# Side-chain swaps in a minibinder for a Parabacteroides VRR-NUC protein

The target is a VRR-NUC domain-containing protein from Parabacteroides.

Target sequence: MIEIPAINRTKKTPKPRYQKPDSVKQLEIEYFKWKYRESSIPQQCRFKRSFRDDTANGLAGCIEAWAKIHGAFYQRQNSQGQYDSRLKIWRKSGTTKGIADVQVTYKGKTFNLEIKVGKDRQSEVQKEVERKIKAAGGHYAIIRCFDDFLEEIWQYE

Starting binder: SEEERQKRRNQMKLMRFSLRFFREHPDAIDEFIDDIEEYIEEIEGGEFDVDGQQNPYLEGLDFDELRAFLEQLLEEMRRLREEIERERQ

Here is the predicted structure of the unmutated complex.
């Protein structure tokens, strides 16, 4: 049996399932304009960043880019932890369990954003954090795509 | 293949243009070096969609090819900066 090298697997196996929303395409255009707004770098040397909102990291990156463009403050909660090489273990973050993945402060309002892409569901601990934030008069939203984020922000313009 | 040769020719066009431009415009070289460094971090940090680079000179590069070219470009820009600094002494 002659095994064909894996060279062609990436070209034939996955069909694209993700269709980039118009909002993400527009973000790409606006981020490029923003990034190079006062640049001396010639057009030929500029790099366009691609965005996607079908993964948690990608969606967080969209929100961060939006925040930079609009002068908002973006903070991602530490969800990765830190590796402790002495103990050969991963340490959990010291943040409150169930806190929102992302905070955005814009025009004096702080938005607590829980990113839920795909099959992710809000846990009971996360629901309790939501209740506490809302009871304190804060803003909390579940964000599944970039359009969800934009709708949340535009409601409080 | 012809596609691979064309990809390499396009990369070299960008490399040559960058070297010429920033030799003639040395005040901008620090900004370009910073931009290359930031872009490398963006594509390595997991927030970057591999489908993303739209620079015509870099069309068709996959992630590993793009990173490799950017690292080469960064090294050449740093060497050019050092040359410019020596010439100012």
């Amino acid at each position: 049996m002659i095994e064909i090298p894996a060279i062609n697997r990436t070209k034939k196996t996955p069909k694209p399932r993700y269709q980039k929303p118009d909002s993400v395409k527009q973000l790409e255009i606006e981020y490029f304009k923003w990034k190079y707004r006062e640049s001396s770098i010639p057009q030929q040397c500029r790099f366009k960043r691609s965005f996607r909102d079908d993964t948690a990291n990608g969606l967080a990156g969209c929100i961060e880019a939006w925040a930079k463009i609009h002068g908002a403050f973006y903070q991602r909660q530490n969800s990765q932890g830190q590796y402790d090489s002495r103990l050969k273990i991963w340490r959990k973050s010291g943040t409150t369990k169930g806190i929102a993945d992302v905070q955005v402060t814009y025009k004096g309002k702080t938005f607590n954003l829980e990113i839920k892409v795909g099959k992710d569901r809000q846990s009971e601990v996360q629901k309790e954090v939501e209740r506490k934030i809302k009871a304190a008069g804060g803003h909390y939203a579940i964000i599944r795509c970039f359009d969800d984020f934009l709708e949340e922000i535009w409601q409080y313009e | 293949s012809e596609e691979e040769r064309q990809k390499r020719r396009n990369q070299m066009k960008l490399m040559r243009f960058s070297l010429r431009f920033f030799r003639e415009h040395p005040d901008a070289i620090d900004e370009f070096i910073d931009d290359i460094e930031e872009y490398i971090e963006e594509i390595e940090g997991g927030e970057f969609d591999v489908d993303g680079q739209q620079n015509p000179y870099l069309e068709g590069l996959d992630f590993d090819e793009l990173r490799a070219f950017l690292e080469q470009l960064l090294e050449e820009m740093r060497r050019l900066r050092e040359e410019i600094e020596r010439e100012r002494q």

All structures and outcomes here are computed predictions, not laboratory measurements.

## Phenylalanine 48 to tryptophan

The binder's Phe48 sits in a loop and only grazes the target's Ser50. Changing it to tryptophan is predicted to be neutral. The larger ring makes the same marginal contact, so its extra surface probably goes unused. The starting binder remains the working design.

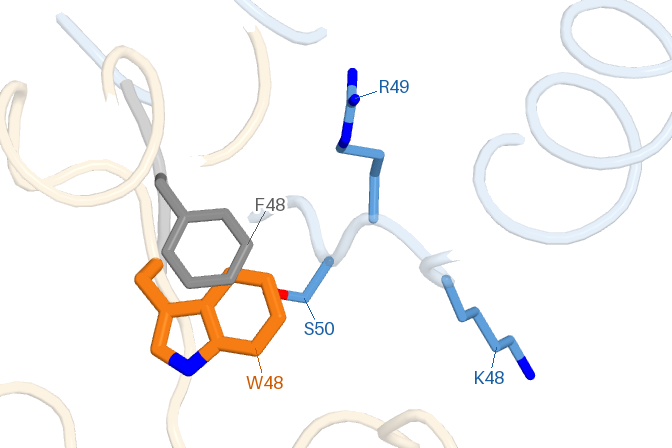
Phenylalanine 48 to tryptophan near target Lys48, Arg49 and Ser50, with the old side chain gray, the new one orange and target residues blue. Throughout, dashed lines are the polar contacts of just the one model drawn; the text counts only contacts that most of the models share.

## Glutamate 31 to threonine and aspartate 35 to tryptophan

In the binder's second helix, Glu31 hydrogen-bonds to target Ser39 and the Ser40 backbone. Asp35 forms a salt bridge with target Lys35 and a hydrogen bond with Tyr36, and both binder residues lean on Ile41.

Together the swaps are expected to reduce affinity, and they are dropped. Thr31 touches only target Ile41, while Trp35 lies against Lys35 and Ile41. The missing polar bonds are a likely cause, though neither swap can be blamed separately.

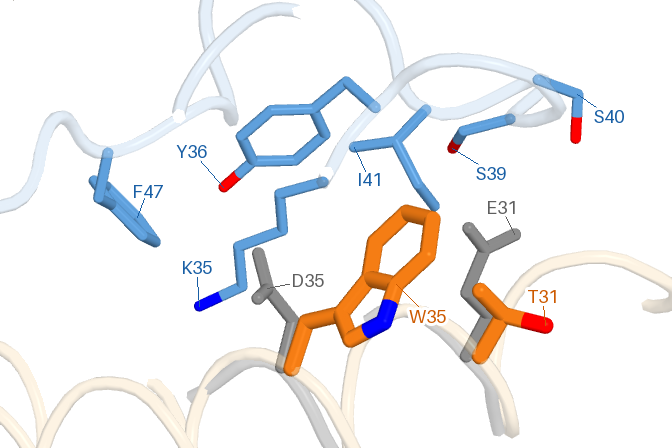
Glutamate 31 to threonine and aspartate 35 to tryptophan, with target Lys35, Tyr36, Ser39, Ser40 and Ile41.

## Phenylalanine 17 to tryptophan

Phe17, in the binder's first helix, covers target Pro42, Gln44 and Cys45. With tryptophan, predicted binding is essentially unchanged. Trp17 reaches the same residues, while binder Leu14 loses touch with Cys45. The site seems to accept a larger ring without rewarding it, and Phe17 stays.

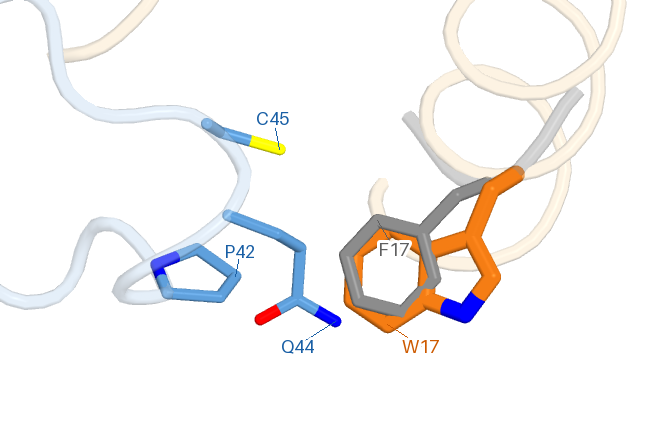
Phenylalanine 17 to tryptophan beside target Pro42, Gln44 and Cys45.

## Glutamine 54 to arginine

The binder's loop residue Gln54 rests against target Lys48. Arginine here is predicted to be neutral and is not kept. Arg54 only brushes the lysine, which suggests that the original contact contributes little.

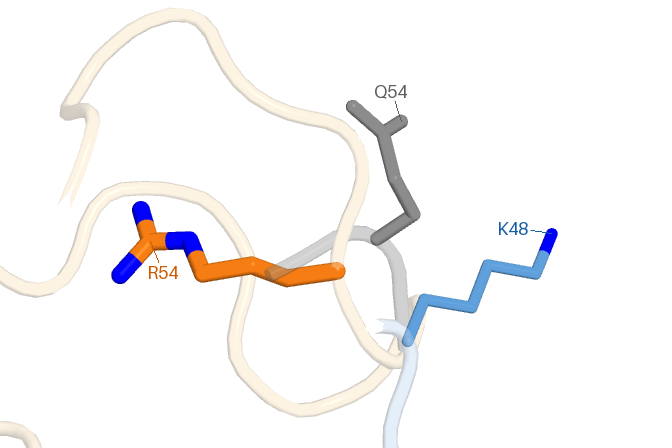
Glutamine 54 to arginine next to target Lys48.

## Phenylalanine 32 to leucine

From the second helix, binder Phe32 meets a hydrophobic patch of target Ile41, Cys45 and Phe47. Leucine brings neither a predicted gain nor a loss. Leu32 retains only the Ile41 contact, so the full reach of the ring appears dispensable while its neighbors are intact. The working design keeps Phe32.

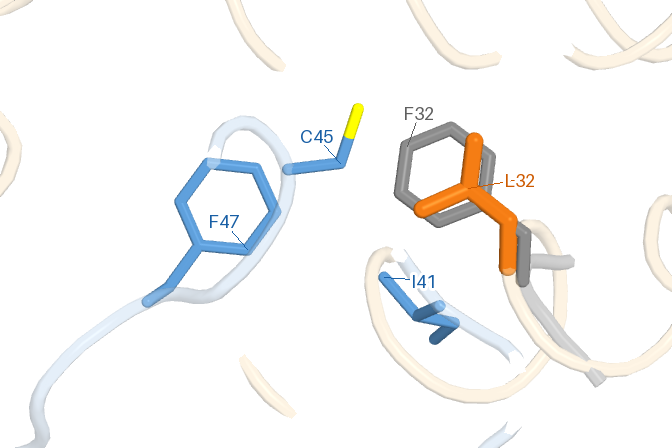
Phenylalanine 32 to leucine, with target Ile41, Cys45 and Phe47.

## Phenylalanine 22 to glutamine and tyrosine 39 to alanine

Binder Phe22, in the first helix, touches target Pro42. Tyr39, in the second, lies against target Phe47 and hydrogen-bonds to the Lys48 backbone.

This variant is predicted to impair binding and is set aside. Gln22 makes no lasting target contact, and Ala39 still touches Phe47 but cannot form the hydrogen bond. Binder Phe32 also loses Phe47. Removing both aromatic rings plausibly leaves the target's hydrophobic surface less well covered, although their separate contributions are unknown.

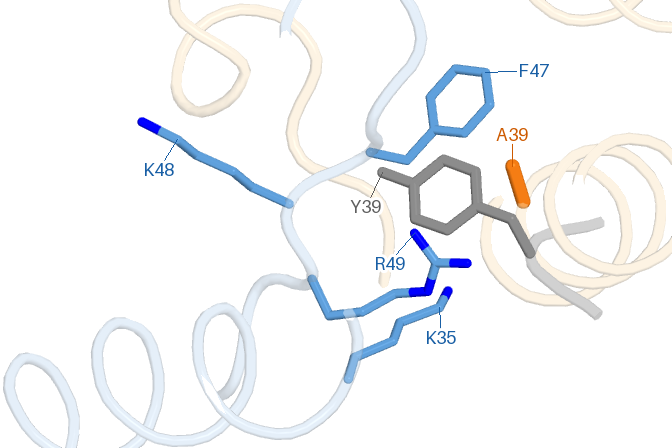
Tyrosine 39 to alanine, with target Lys35, Phe47, Lys48 and Arg49.

## Glutamine 53 to methionine and leucine 58 to tyrosine

In the binder's loop, Gln53 skims target Phe47 and Lys48, and Leu58 sits against Phe47. The pair is expected to leave affinity about where it was. Met53 finds no regular partner, and Tyr58 keeps the Phe47 contact, apparently doing much the same job as leucine. Neither swap is adopted.

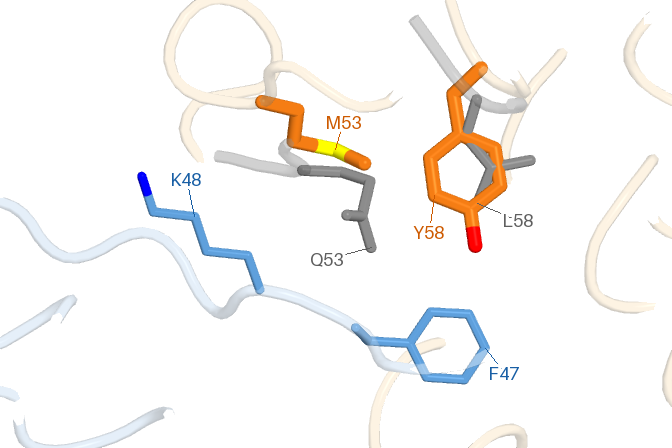
Glutamine 53 to methionine and leucine 58 to tyrosine near target Phe47 and Lys48.

## Phenylalanine 17 to valine and glutamine 53 to tyrosine

Binder Phe17 spans target Pro42, Gln44 and Cys45, while Gln53 lies at the fringe of Phe47 and Lys48. The combination is a predicted loss, so the working design stands.

Val17 reaches only target Gln44. Tyr53 settles against target Phe47, but binder Phe32 and Ile36 lose that ring, and Tyr39 loses its bond to the Lys48 backbone. The small valine, an intruding tyrosine or both could be responsible.

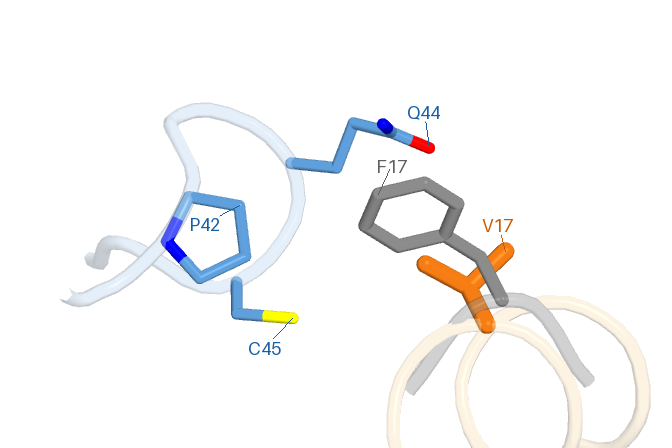
Phenylalanine 17 to valine beside target Pro42, Gln44 and Cys45.

## Phenylalanine 17 to leucine

Here binder Phe17, with its contacts to target Pro42, Gln44 and Cys45, changes alone. Leucine is predicted to be neutral and is not retained. Like valine, it touches only Gln44. Losing Pro42 and Cys45 at this position therefore seems insufficient to explain the previous variant's result.

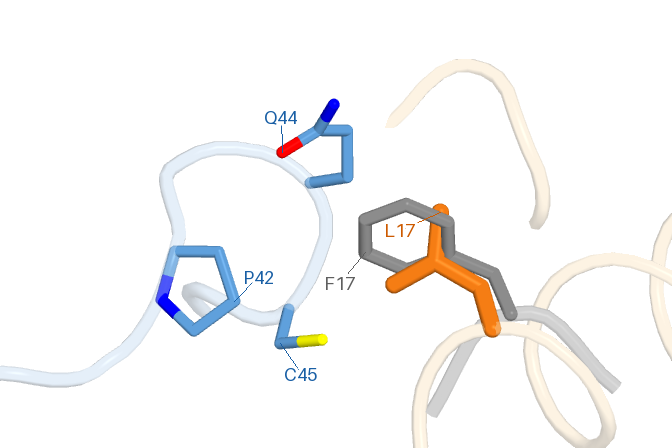
Phenylalanine 17 to leucine beside target Pro42, Gln44 and Cys45.

## Glutamate 47 to threonine

The binder's loop residue Glu47 has only glancing contact with target Ser50 and Asn57. Threonine is expected to enhance affinity, and this variant becomes the working design.

Thr47 nestles against Gly61 in a target helix, where the absence of a side chain allows a close approach. Elsewhere, binder Ala28 meets target Ser40, and Asp35 gains a salt bridge with Arg49. Binder Glu38 takes over from Glu42 in pairing with target Lys35, while Tyr39 loses its hydrogen bond to Lys48. The benefit may come from this broader resettling as much as from threonine's own contact.

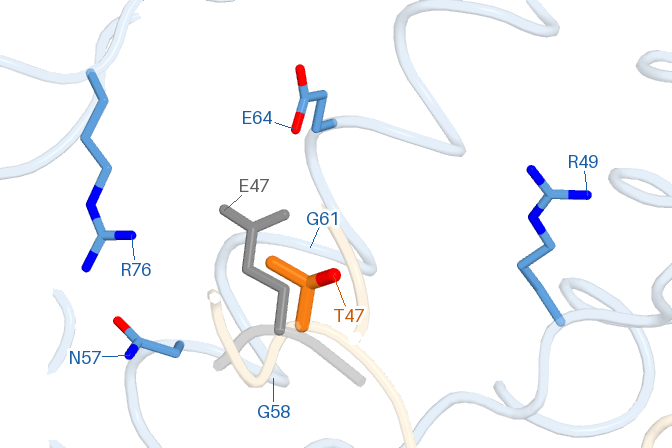
Glutamate 47 to threonine, with target Arg49, Asn57, Gly58, Gly61 and Glu64.

## Threonine 47 to aspartate and leucine 70 to glutamate

Binder Thr47 touches target Gly61, and Leu70, in the third helix, touches target Phe47. These swaps are predicted to be deleterious and are discarded.

Asp47 shifts to target Arg52 and hydrogen-bonds to Thr55. Glu70 stays against Phe47, placing a charge beside a hydrophobic ring. Binder Ile36 loses Phe47, and the recently gained contacts with target Ser40 and Arg49 disappear. Burying a carboxylate is usually costly, which makes Glu70 a suspect, but this variant does not isolate it.

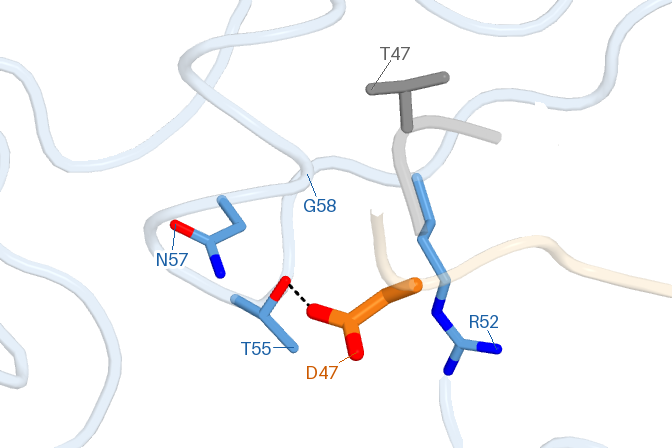
Threonine 47 to aspartate, with the old binder laid onto the new pose, near target Arg52, Thr55, Asn57 and Gly58.

## Methionine 15 to alanine

Met15, in the binder's first helix, has no consistent contact with the target. Alanine makes no appreciable difference to predicted binding. It also stays clear of the target, as fits a position outside the interface, and Met15 remains.

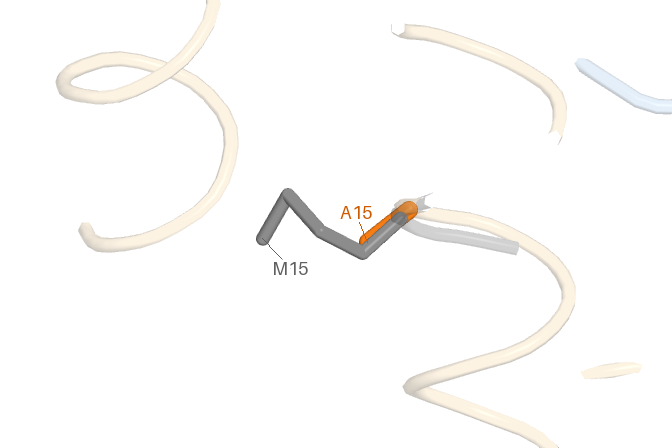
Methionine 15 to alanine, with no target residue near enough to draw.

## Glycine 45 to glutamine and asparagine 55 to aspartate

Binder Gly45, in the second helix, hydrogen-bonds through its backbone to target Asn57. The loop residue Asn55 bonds to the backbone of target Gln44 and Arg46.

The pair is predicted to improve binding, and both swaps join Thr47 in the working design. Gln45 keeps the same backbone bond, while Asp55 switches to the backbone of target Lys48. Binder Asp49 now touches target Phe51, and the Gly52 backbone bonds to Ser50. A carboxylate is a good acceptor for a backbone NH, so Asp55 may help seat the loop, though this variant cannot divide the credit.

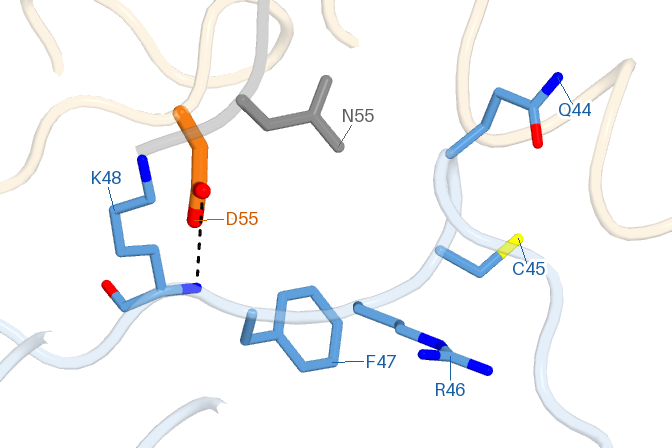
Asparagine 55 to aspartate along target Gln44, Cys45, Arg46, Phe47 and Lys48.

## Phenylalanine 63 to leucine

Phe63, in the binder's third helix, lies against target Tyr83. The predicted effect of leucine is neutral, and it is not carried forward. Leu63 no longer holds that contact, so the aromatic pairing is probably peripheral, or offset by small adjustments elsewhere.

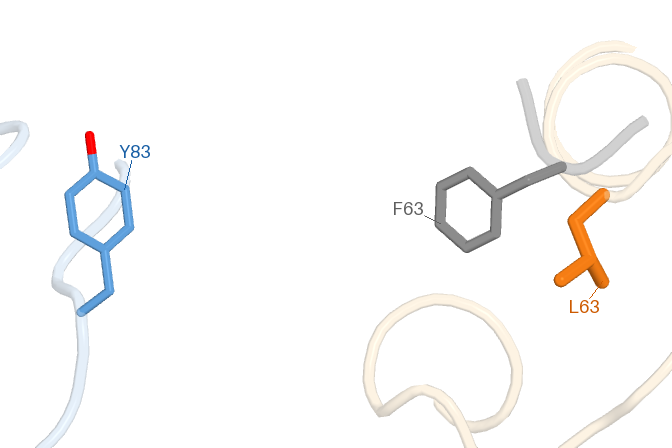
Phenylalanine 63 to leucine near target Tyr83.

## Glutamate 44 to glutamine

Binder Glu44, in the second helix, makes faint contact with target Tyr83 and Trp90. Glutamine is expected to leave affinity much the same. Gln44 adds a hydrogen bond to the Tyr83 backbone, but such a bond may merely replace one to water. Glu44 stays.

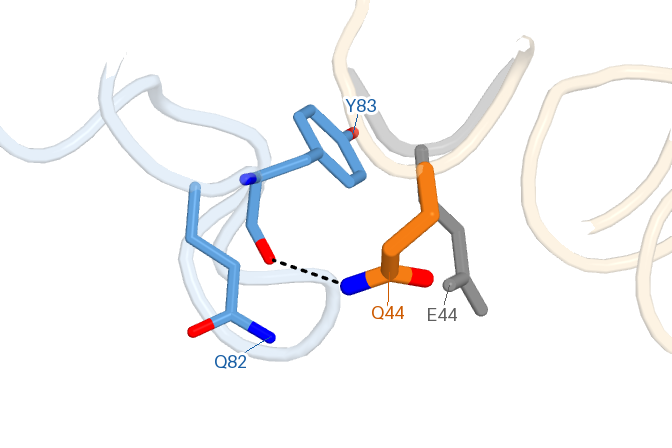
Glutamate 44 to glutamine, with target Gln82 and Tyr83.

## Glutamine 45 to glycine and threonine 47 to glutamate

Binder Gln45 bonds through its backbone to target Asn57, and Thr47 rests on Gly61. Restoring both starting residues, with Asp55 still present, is predicted to be neutral. The working design is unchanged.

Gly45 keeps the backbone bond. Glu47 now touches Gly61 as well, despite lying near the like charge of target Glu64, while binder Asp49 loses its salt bridge with Arg52. Since Asp55 is this variant's only difference from the start, it appears able to sustain the predicted gain without Gln45 or Thr47.

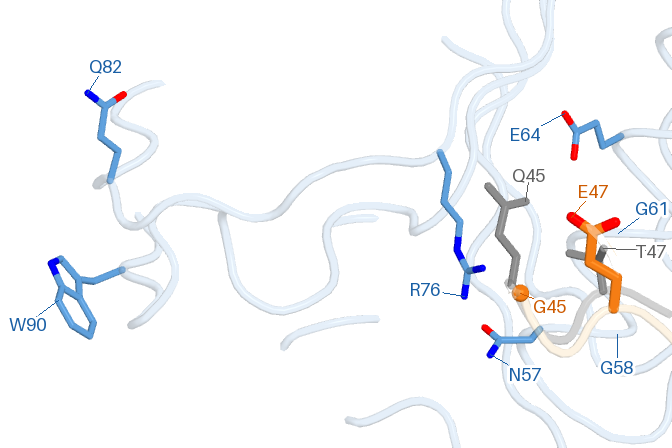
Glutamine 45 to glycine and threonine 47 to glutamate, with target Asn57, Gly58, Gly61 and Glu64.

## The final design

The best design overall carries glycine 45 to glutamine, glutamate 47 to threonine and asparagine 55 to aspartate. It is predicted to bind better than the starting binder, and its interface is modelled with confidence.

Final binder: SEEERQKRRNQMKLMRFSLRFFREHPDAIDEFIDDIEEYIEEIEQGTFDVDGQQDPYLEGLDFDELRAFLEQLLEEMRRLREEIERERQ

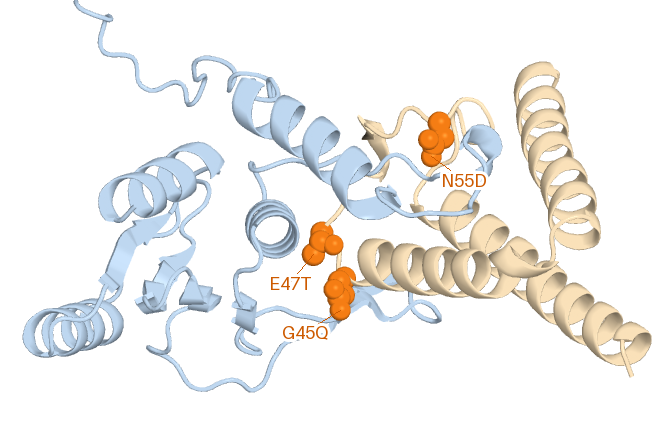
The final complex, with the target pale blue, the binder pale orange and the changed side chains as orange spheres.

## What this target wants

The predictions favor hydrophobic cover for target Ile41, Pro42, Cys45 and Phe47. Binder Phe17, Phe21 and Phe22 surround Pro42, while Phe32, Ile36, Tyr39, Leu58 and Leu70 gather around Phe47. Exact size matters little at some positions, since 17 accepts leucine or tryptophan and 32 accepts leucine.

Beside this patch, the models favor acidic side chains. Binder Glu31 bonds to target Ser39 and Ser40, and Asp35, Glu38 and Glu42 pair with the basic group of Lys35, Arg49 and Lys68. In the binder's loop, Asp49 engages target Ser50 to Arg52, and aspartate at 55, bonded to the Lys48 backbone, has the best support as a lasting predicted gain. Threonine at 47 helps with Asn55 present but seems optional alongside Asp55.

The predicted losses all come from paired swaps, so the warnings apply to combinations. Avoid removing the carboxylates at 31 and 35, stripping the rings from 22 and 39, pairing valine at 17 with tyrosine at 53, or placing glutamate at 70 together with aspartate at 47.